Editing a minibinder against a CxxC motif-containing protein from Eubacteriales

The surface this binder covered was a patch of strands carrying threonines, a proline and an isoleucine, bordered by arginine-bearing loops and nearby helices. The target was a CxxC motif-containing protein from Eubacteriales, and the binder had 68 residues and three helices. All structures and outcomes here were computed, so they may not match real binding.

Target sequence: MVKKEYICIVCPNSCRLEVTDDHGRLTVEGAGCKLGVAHGEKEYKSPERMLTTTVNIEGGTHRRLPVISDRELPRDKMEDCLKVLYSRTLKAPVACGQVIEQNICGTGVDIVASRSMKERG

Starting binder: SNYDFLNKEEIELHIEAVIDHLEKHYPKFKKKKGKKEVKKIFKNVAKEKGMGIKEMDEAAEFVFYIYR

Modelled complex:
């Protein structure tokens, strides 16, 4: 039986979550709502994550463009991937689905625009 | 700095992009009910941790997990 603790990000109480794994049977204690249960399960068992963020863009209708990974990538790569994207500056226009970063951090995963953005005026 | 905080308009754009992707690719996501849930998650994270880029990214990541 394995126990791990996490801090919940999804409710206003910042619940201290305790996840117990009993031969693959997960229980989550300390959650103040049903989303806290899902949060505890995610933190414990999911090795891969969708990456989504916003990236700096010049000349667009907004100053940041939403982007998303084309599949889940290893969670231990998330911070490195985000650092790459935080340092980027794109140039409008950008089309939805346009590849922003190919094979990000050697993961085999592409980052694409999740919204189009037109050039300002 | 561009990566410190998102204004409300930028957060709305990010939320809209998340919802659009969920609607297109995630069968468990039902737009009417799911839209409210997504906005609640972003609002709670903003209240607890702030409206920084990293905090909004964490909110979005969790959203994709619960509908996977």
């Amino acid at each position: 039986m394995v126990k791990k603790e996490y801090i919940c990000i999804v409710c206003p109480n910042s619940c201290r979550l305790e996840v117990t794994d009993d031969h693959g049977r997960l229980t989550v204690e300390g959650a103040g709502c049903k989303l806290g249960v899902a949060h505890g399960e995610k933190e414990y068992k999911s090795p891969e994550r969708m990456l989504t963020t916003t990236v700096n863009i010049e000349g667009g209708t907004h100053r940041r463009l939403p982007v998303i990974s084309d599949r889940e990538l290893p969670r231990d790569k998330m911070e490195d991937c985000l650092k790459v994207l935080y340092s980027r500056t794109l140039k409008a226009p950008v089309a939805c689905g346009q590849v922003i970063e190919q094979n990000i951090c050697g993961t085999g995963v592409d980052i694409v625009a999740s919204r189009s953005m037109k050039e300002r005026g | 700095s561009n990566y410190d905080f998102l204004n409300k308009e930028e957060i709305e754009l990010h939320i809209e992009a998340v919802i659009d992707h969920l609607e297109k690719h995630y069968p468990k996501f039902k737009k009417k009910k799911g839209k409210k849930e997504v906005k609640k998650i972003f609002k709670n994270v903003a209240k607890e941790k702030g409206m920084g880029i990293k905090e909004m990214d964490e909110a979005a990541e969790f959203v994709f997990y619960i509908y996977r």

At the outset, binder helix 1 ran across the target's strands, between H62 and R63 on one side and I68 on the other. Helix 2 touched the region around target V10, and helix 3 stretched from target Y86 to K42. Each variant was built on the current lead, initially this starting design. Edited positions always belong to the binder.

The interface after A17→Y + D57→T was predicted to be far less stable, and no reliable pose emerged. In helix 1, A17 had nestled against target P66, S114 and R115, while D57 in helix 3 had hydrogen-bonded to target T53 and Y86. Tyrosine may have been too big for the alanine's space, but the two edits could not be judged separately.

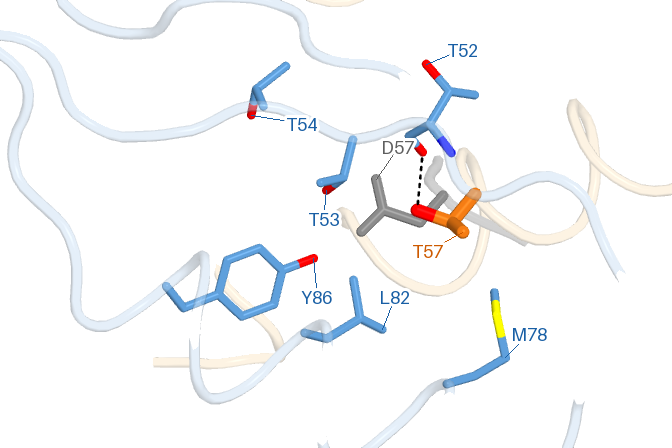
D57→T near target T53 and Y86, with the old side chain gray, the new one orange and target residues blue. Each close-up shows one of several predicted models, with close polar atoms joined by dashes; the text goes by what most predictions agree on, which may be fewer bonds.

Binding after Y26→P was predicted to be much weaker, with no dependable placement on the target. Y26 lay in a loop and only grazed target M50, so its contacts explain little. Proline restricts the backbone and may have disturbed the binder's own fold.

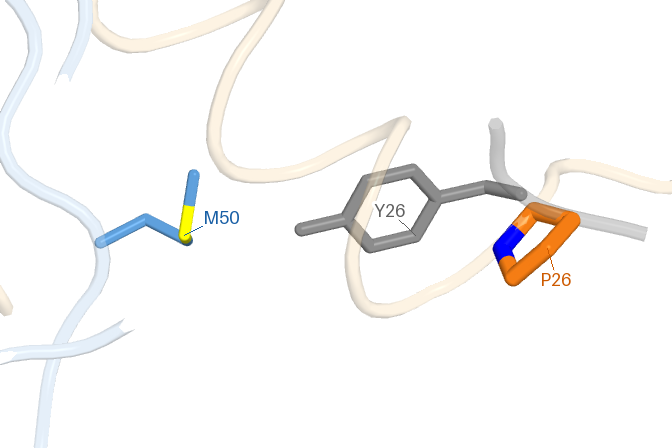
Y26→P near target M50, with the variant overlaid on the earlier pose.

Against the target, the N2→V + E9→W form performed far worse than the current lead in the prediction. Loop residue N2 had brushed target R63, and valine made no lasting contact. In helix 1, tryptophan kept the packing and hydrogen bond that E9 had with target H62. Elsewhere, binder F5 lost its backbone hydrogen bond to R63, and helix 2 lost contact with target L35 and P12. Neither edit could be singled out.

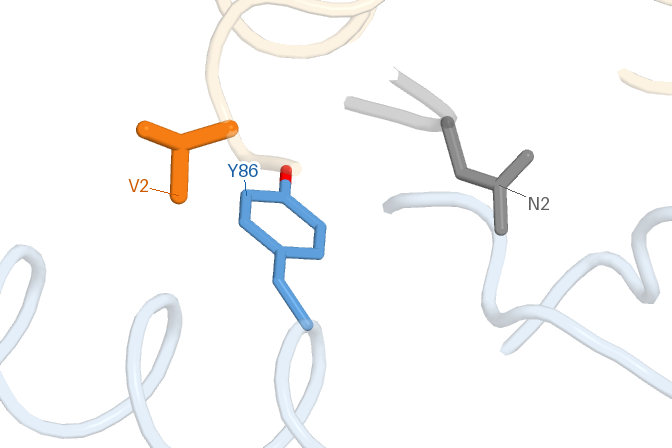
N2→V and target Y86, with the old binder overlaid on the new pose.

Next came E10→K, which sharply lowered the predicted affinity and left the pose uncertain. E10, in helix 1, had packed against target R63 and formed a salt bridge with it. Lysine removed that pairing and would have put a positive charge beside an arginine, a likely reason for the drop.

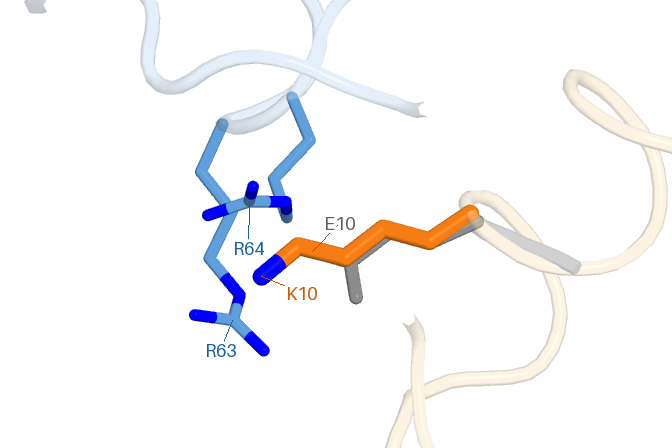
E10→K near target R63 and R64, overlaid on the earlier pose.

The L6→F + R68→M variant showed much poorer predicted binding. Loop position 6 made only glancing contact near target R63 and R64 with either side chain. At the binder's C-terminus, R68 had a hydrogen bond to target S46 and a salt bridge with E72, whereas methionine merely brushed E72. Binder F5, E10 and E16 also lost contacts with target arginines. The missing charge may have mattered, although L6→F could have contributed too.

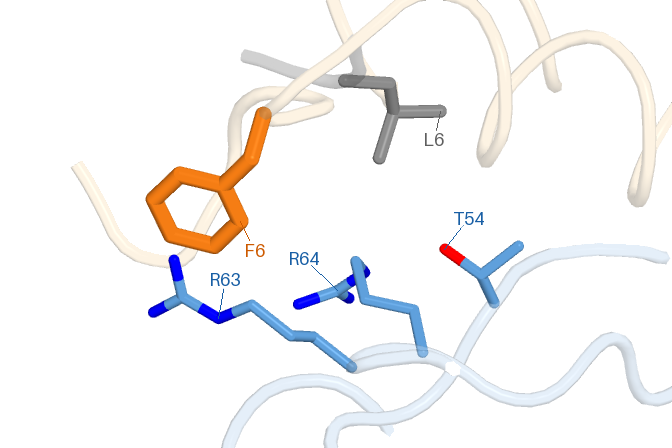
L6→F beside target T54, R63 and R64.

The interface after R68→F was modelled as less stable. Phenylalanine lay against target E72 but could replace neither the salt bridge nor the hydrogen bond to S46. The binder shifted, losing helix 2 contacts with target I9, P12 and L35 while helix 3 gained contacts with R49 and R75. Both replacements for R68 were uncharged, which suggests that a positive side chain suited this spot.

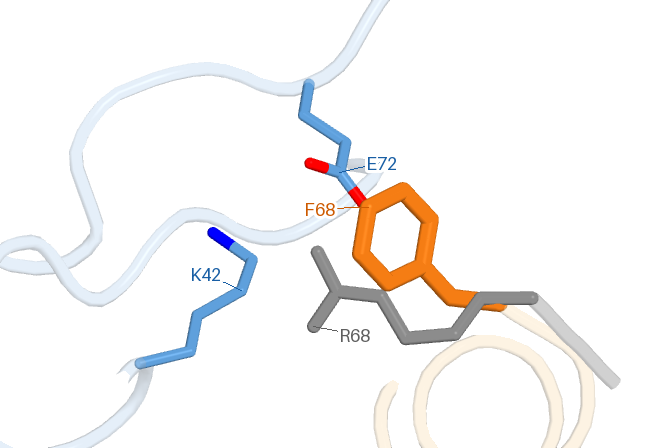
R68→F near target K42 and E72, with the old binder overlaid on the new pose.

Binding after F62→K was predicted to be stronger, and this variant became the current lead. F62, in helix 3, had packed against target V10, L35, A38, H39 and K42, while lysine had no persistent partner. The binder moved, so that its E61 gained a salt bridge with target R75 and its Y65 packed against R49. Helix 2 let go of target L35 and P12, and E10 kept its salt bridge with R63 but lost the packing. Removing the ring may have let the binder settle better, though a similar shift had not helped R68→F.

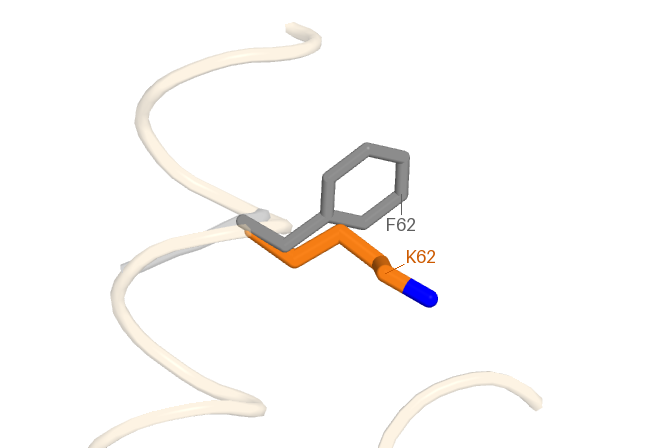
F62→K, with the old binder overlaid on the new pose and no target residue near enough to draw.

The E10→R form was predicted to perform far worse than the current lead and could not be placed reliably. As with lysine, the salt bridge to target R63 was replaced by a likely repulsion, so the acid seemed to matter in the shifted pose too.

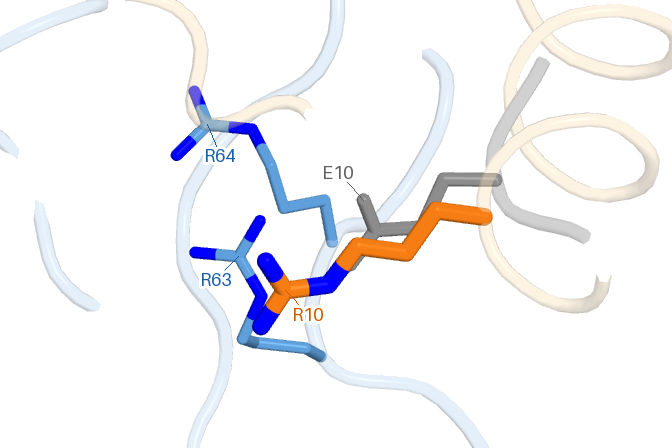
E10→R near target R63 and R64, overlaid on the earlier pose.

With D57→V, the predicted affinity was neither clearly raised nor lowered, and the edit was not kept. Valine gave up the hydrogen bonds to target T53 and Y86 but still packed against T53, and binder L13 gained contact with target R115. Those hydrogen bonds appeared dispensable when a compact side chain filled the space.

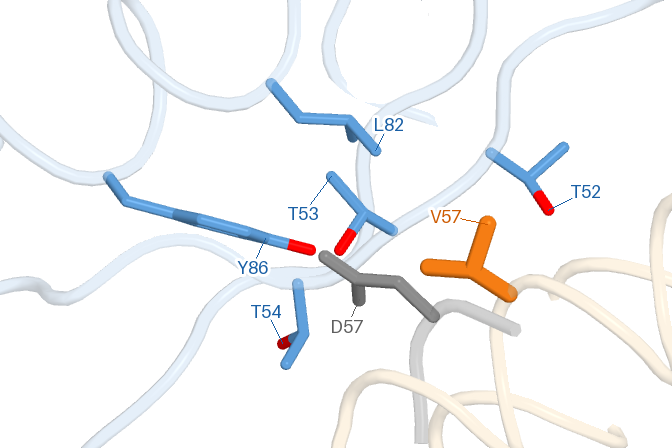
D57→V beside target T52, T53, T54, L82 and Y86.

The E10→L variant showed much poorer predicted binding, again without a trustworthy pose. Leucine is neutral, so repulsion could not account for this result. Losing the salt bridge with target R63 was probably enough.

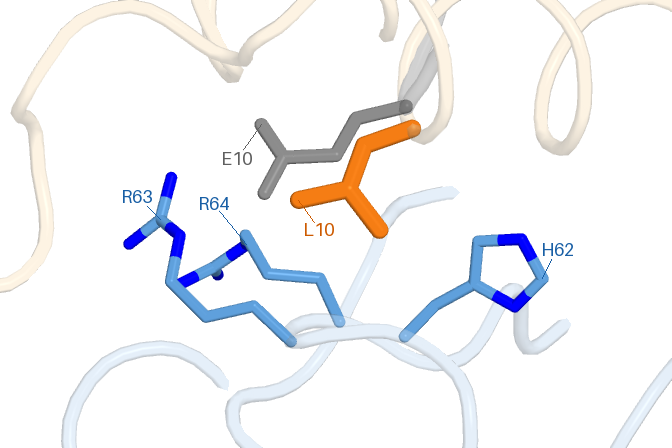
E10→L near target H62, R63 and R64, overlaid on the earlier pose.

The interface after L6→H + E10→R was expected to be far less stable, and the model found no convincing arrangement. L6 had only skimmed target T54 and R64, whereas E10 had paired with R63. Since E10→R alone had done similar damage, this said little about histidine beyond its failure to compensate.

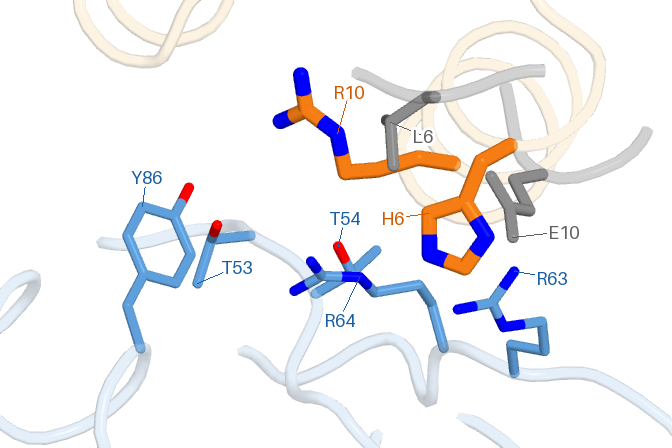
L6→H + E10→R near target T53, T54, R63, R64 and Y86.

Binding after E61→M was computed to be stronger, making this the current lead, with K62 retained. In helix 3, E61 had formed salt bridges with target R49 and R75. Methionine instead reached target L51 and M78. A flexible nonpolar side chain plausibly gained more from these greasy neighbours than glutamate had from its charged ones, since surface salt bridges compete with water.

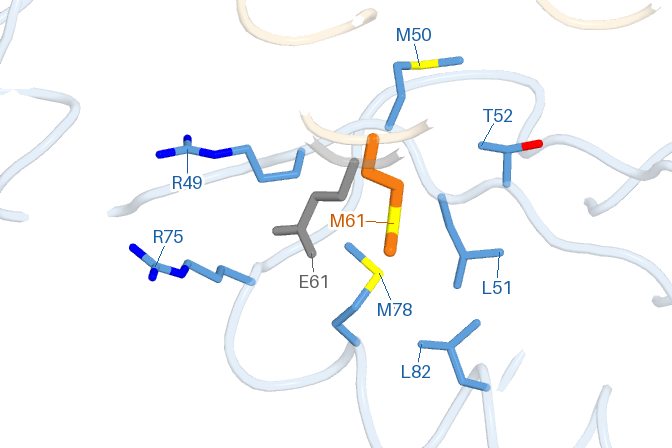
E61→M among target R49, L51, R75 and M78.

The H14→F + F64→Y form performed better than the current lead in the prediction, and both edits were carried forward. In helix 1, H14 had hydrogen-bonded to target T52 and packed against T53 and T54. Phenylalanine packed against all of these and reached P66, a sensible fit for threonine methyl groups and a proline ring. In helix 3, Y64 kept the contacts of F64 with target M50, T52 and I68, while M61 lost its hold on L51 and M78. The visible gain was at position 14, but neither edit was tested alone.

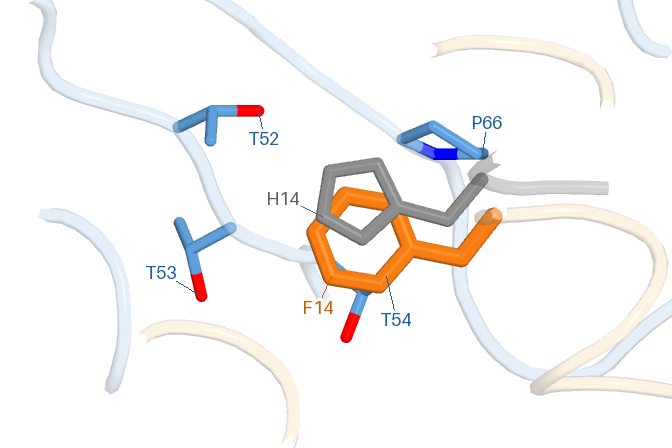
H14→F against target T52, T53, T54 and P66.

Then came D57→Y, which greatly lowered the predicted affinity. Tyrosine touched target L82 in place of the aspartate's contacts with T53 and Y86. Binder F14, I53 and K54 also lost their packing against target P66, R64 and Y86, respectively. Given that valine had been tolerated, bulk was a likelier cause than the missing hydrogen bonds.

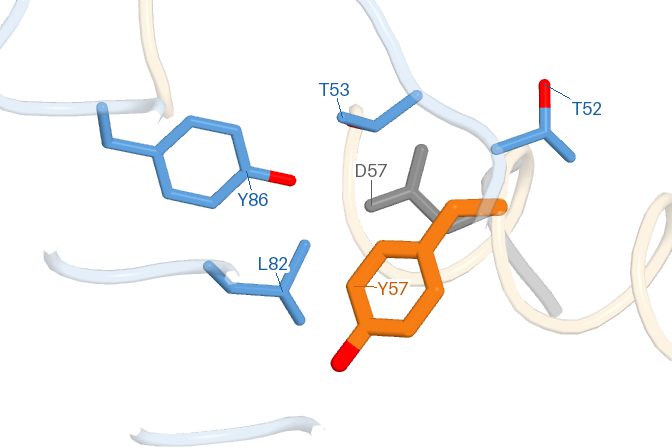
D57→Y near target T53, L82 and Y86, with the old binder overlaid on the new pose.

The I53→V + K54→S variant showed essentially unchanged predicted binding and was not adopted. In helix 3, valine preserved the isoleucine's packing against target R64 and Y86, while serine only grazed Y86, where lysine had packed. Binder M61 regained contact with target M78. This stretch seemed to tolerate shorter side chains.

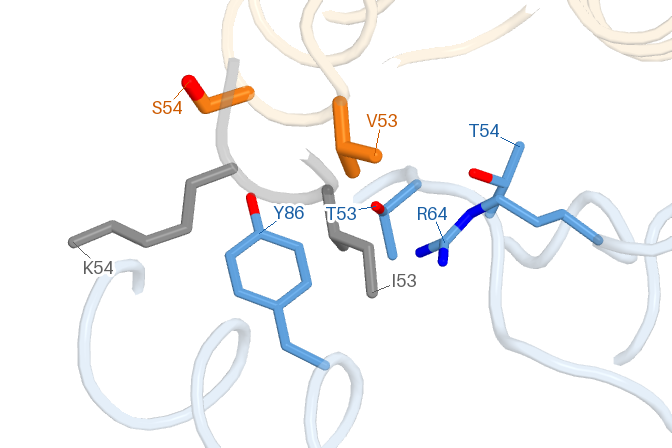
I53→V + K54→S beside target T53, T54, R64 and Y86.

The interface after H21→M was predicted to be much less stable. In helix 1, methionine kept the histidine's contact with target I68 and added M50, and binder E10, V18 and Y26 also gained contacts. However, F14 and A17 both came off target P66, and A17 left S114. The helix may have been nudged out of its seat, which the extra contacts did not make up for.

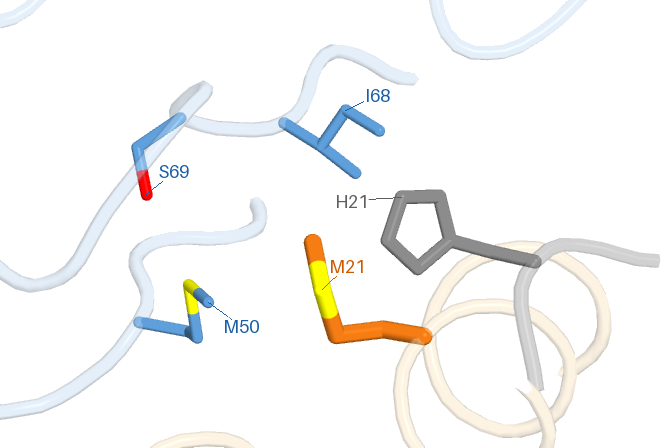
H21→M beside target M50, I68 and S69.

Binding after N2→H + E10→Y was modelled as weaker. Position 2 had no lasting target contact before or after. Tyrosine lost the salt bridge with target R63 and only brushed R64. Binder M61 picked up target M78, but F5 lost its backbone hydrogen bond to R63 and A17 lost S114. The drop was milder than with other replacements for E10 and again fitted a need for the acid, though the edits were not separated.

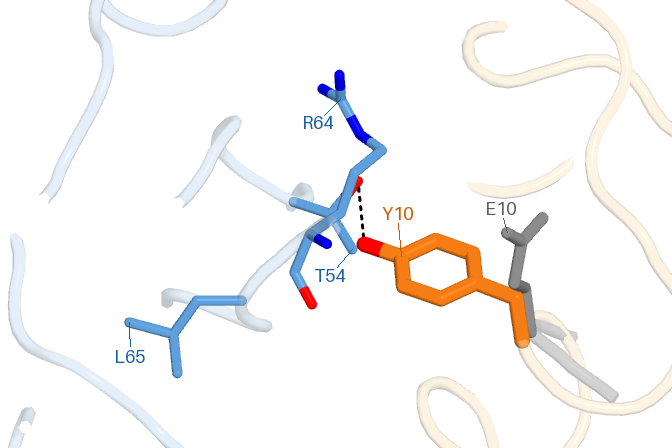
E10→Y near target T54, R64 and L65, with the old binder overlaid on the new pose.

The L13→A form was predicted to perform far worse than the current lead, with no well-defined pose. L13, in helix 1, had packed against target H62 and P66. Alanine was probably too short to reach them, leaving a gap beneath the helix.

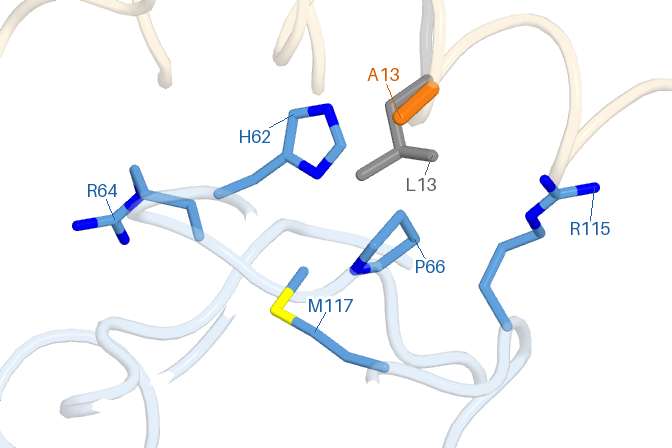
L13→A near target H62, R64, P66 and R115, overlaid on the earlier pose.

The best design overall therefore carried H14→F + E61→M + F62→K + F64→Y. It was predicted to bind far better than the start, with a confidently modelled interface.

Final binder: SNYDFLNKEEIELFIEAVIDHLEKHYPKFKKKKGKKEVKKIFKNVAKEKGMGIKEMDEAAMKVYYIYR

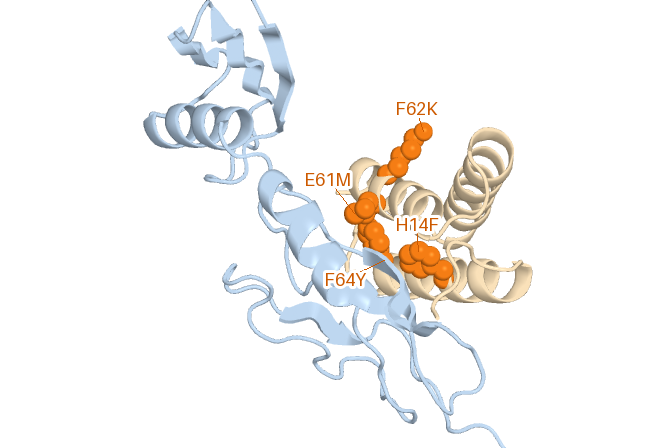
The final complex, with the target pale blue, the binder pale orange and the side chains that differ from the start as orange spheres.

On this target, the predictions favored a binder held by helices 1 and 3. Helix 1 needed an acid at position 10 for target R63 and a sizeable nonpolar residue at 13 for H62 and P66. The best design also had phenylalanine at 14 over T52 to T54 and P66, a small alanine at 17, and histidine at 21 against I68. Binder E16 and D20 paired with target R115 but were never varied.

On helix 3, the predictions favored a compact residue at 57 beside target T53, methionine over glutamate at 61, and lysine over phenylalanine at 62, although neither M61 nor K62 had a steady contact in the final complex. An aromatic ring at 64 covered target M50, T52 and I68, and the terminal arginine paired with E43 and E72 despite lying near R49. The changes to avoid were removing the charge at 10 or 68, shrinking L13, adding bulk at 57, and placing methionine at 21 or proline at 26.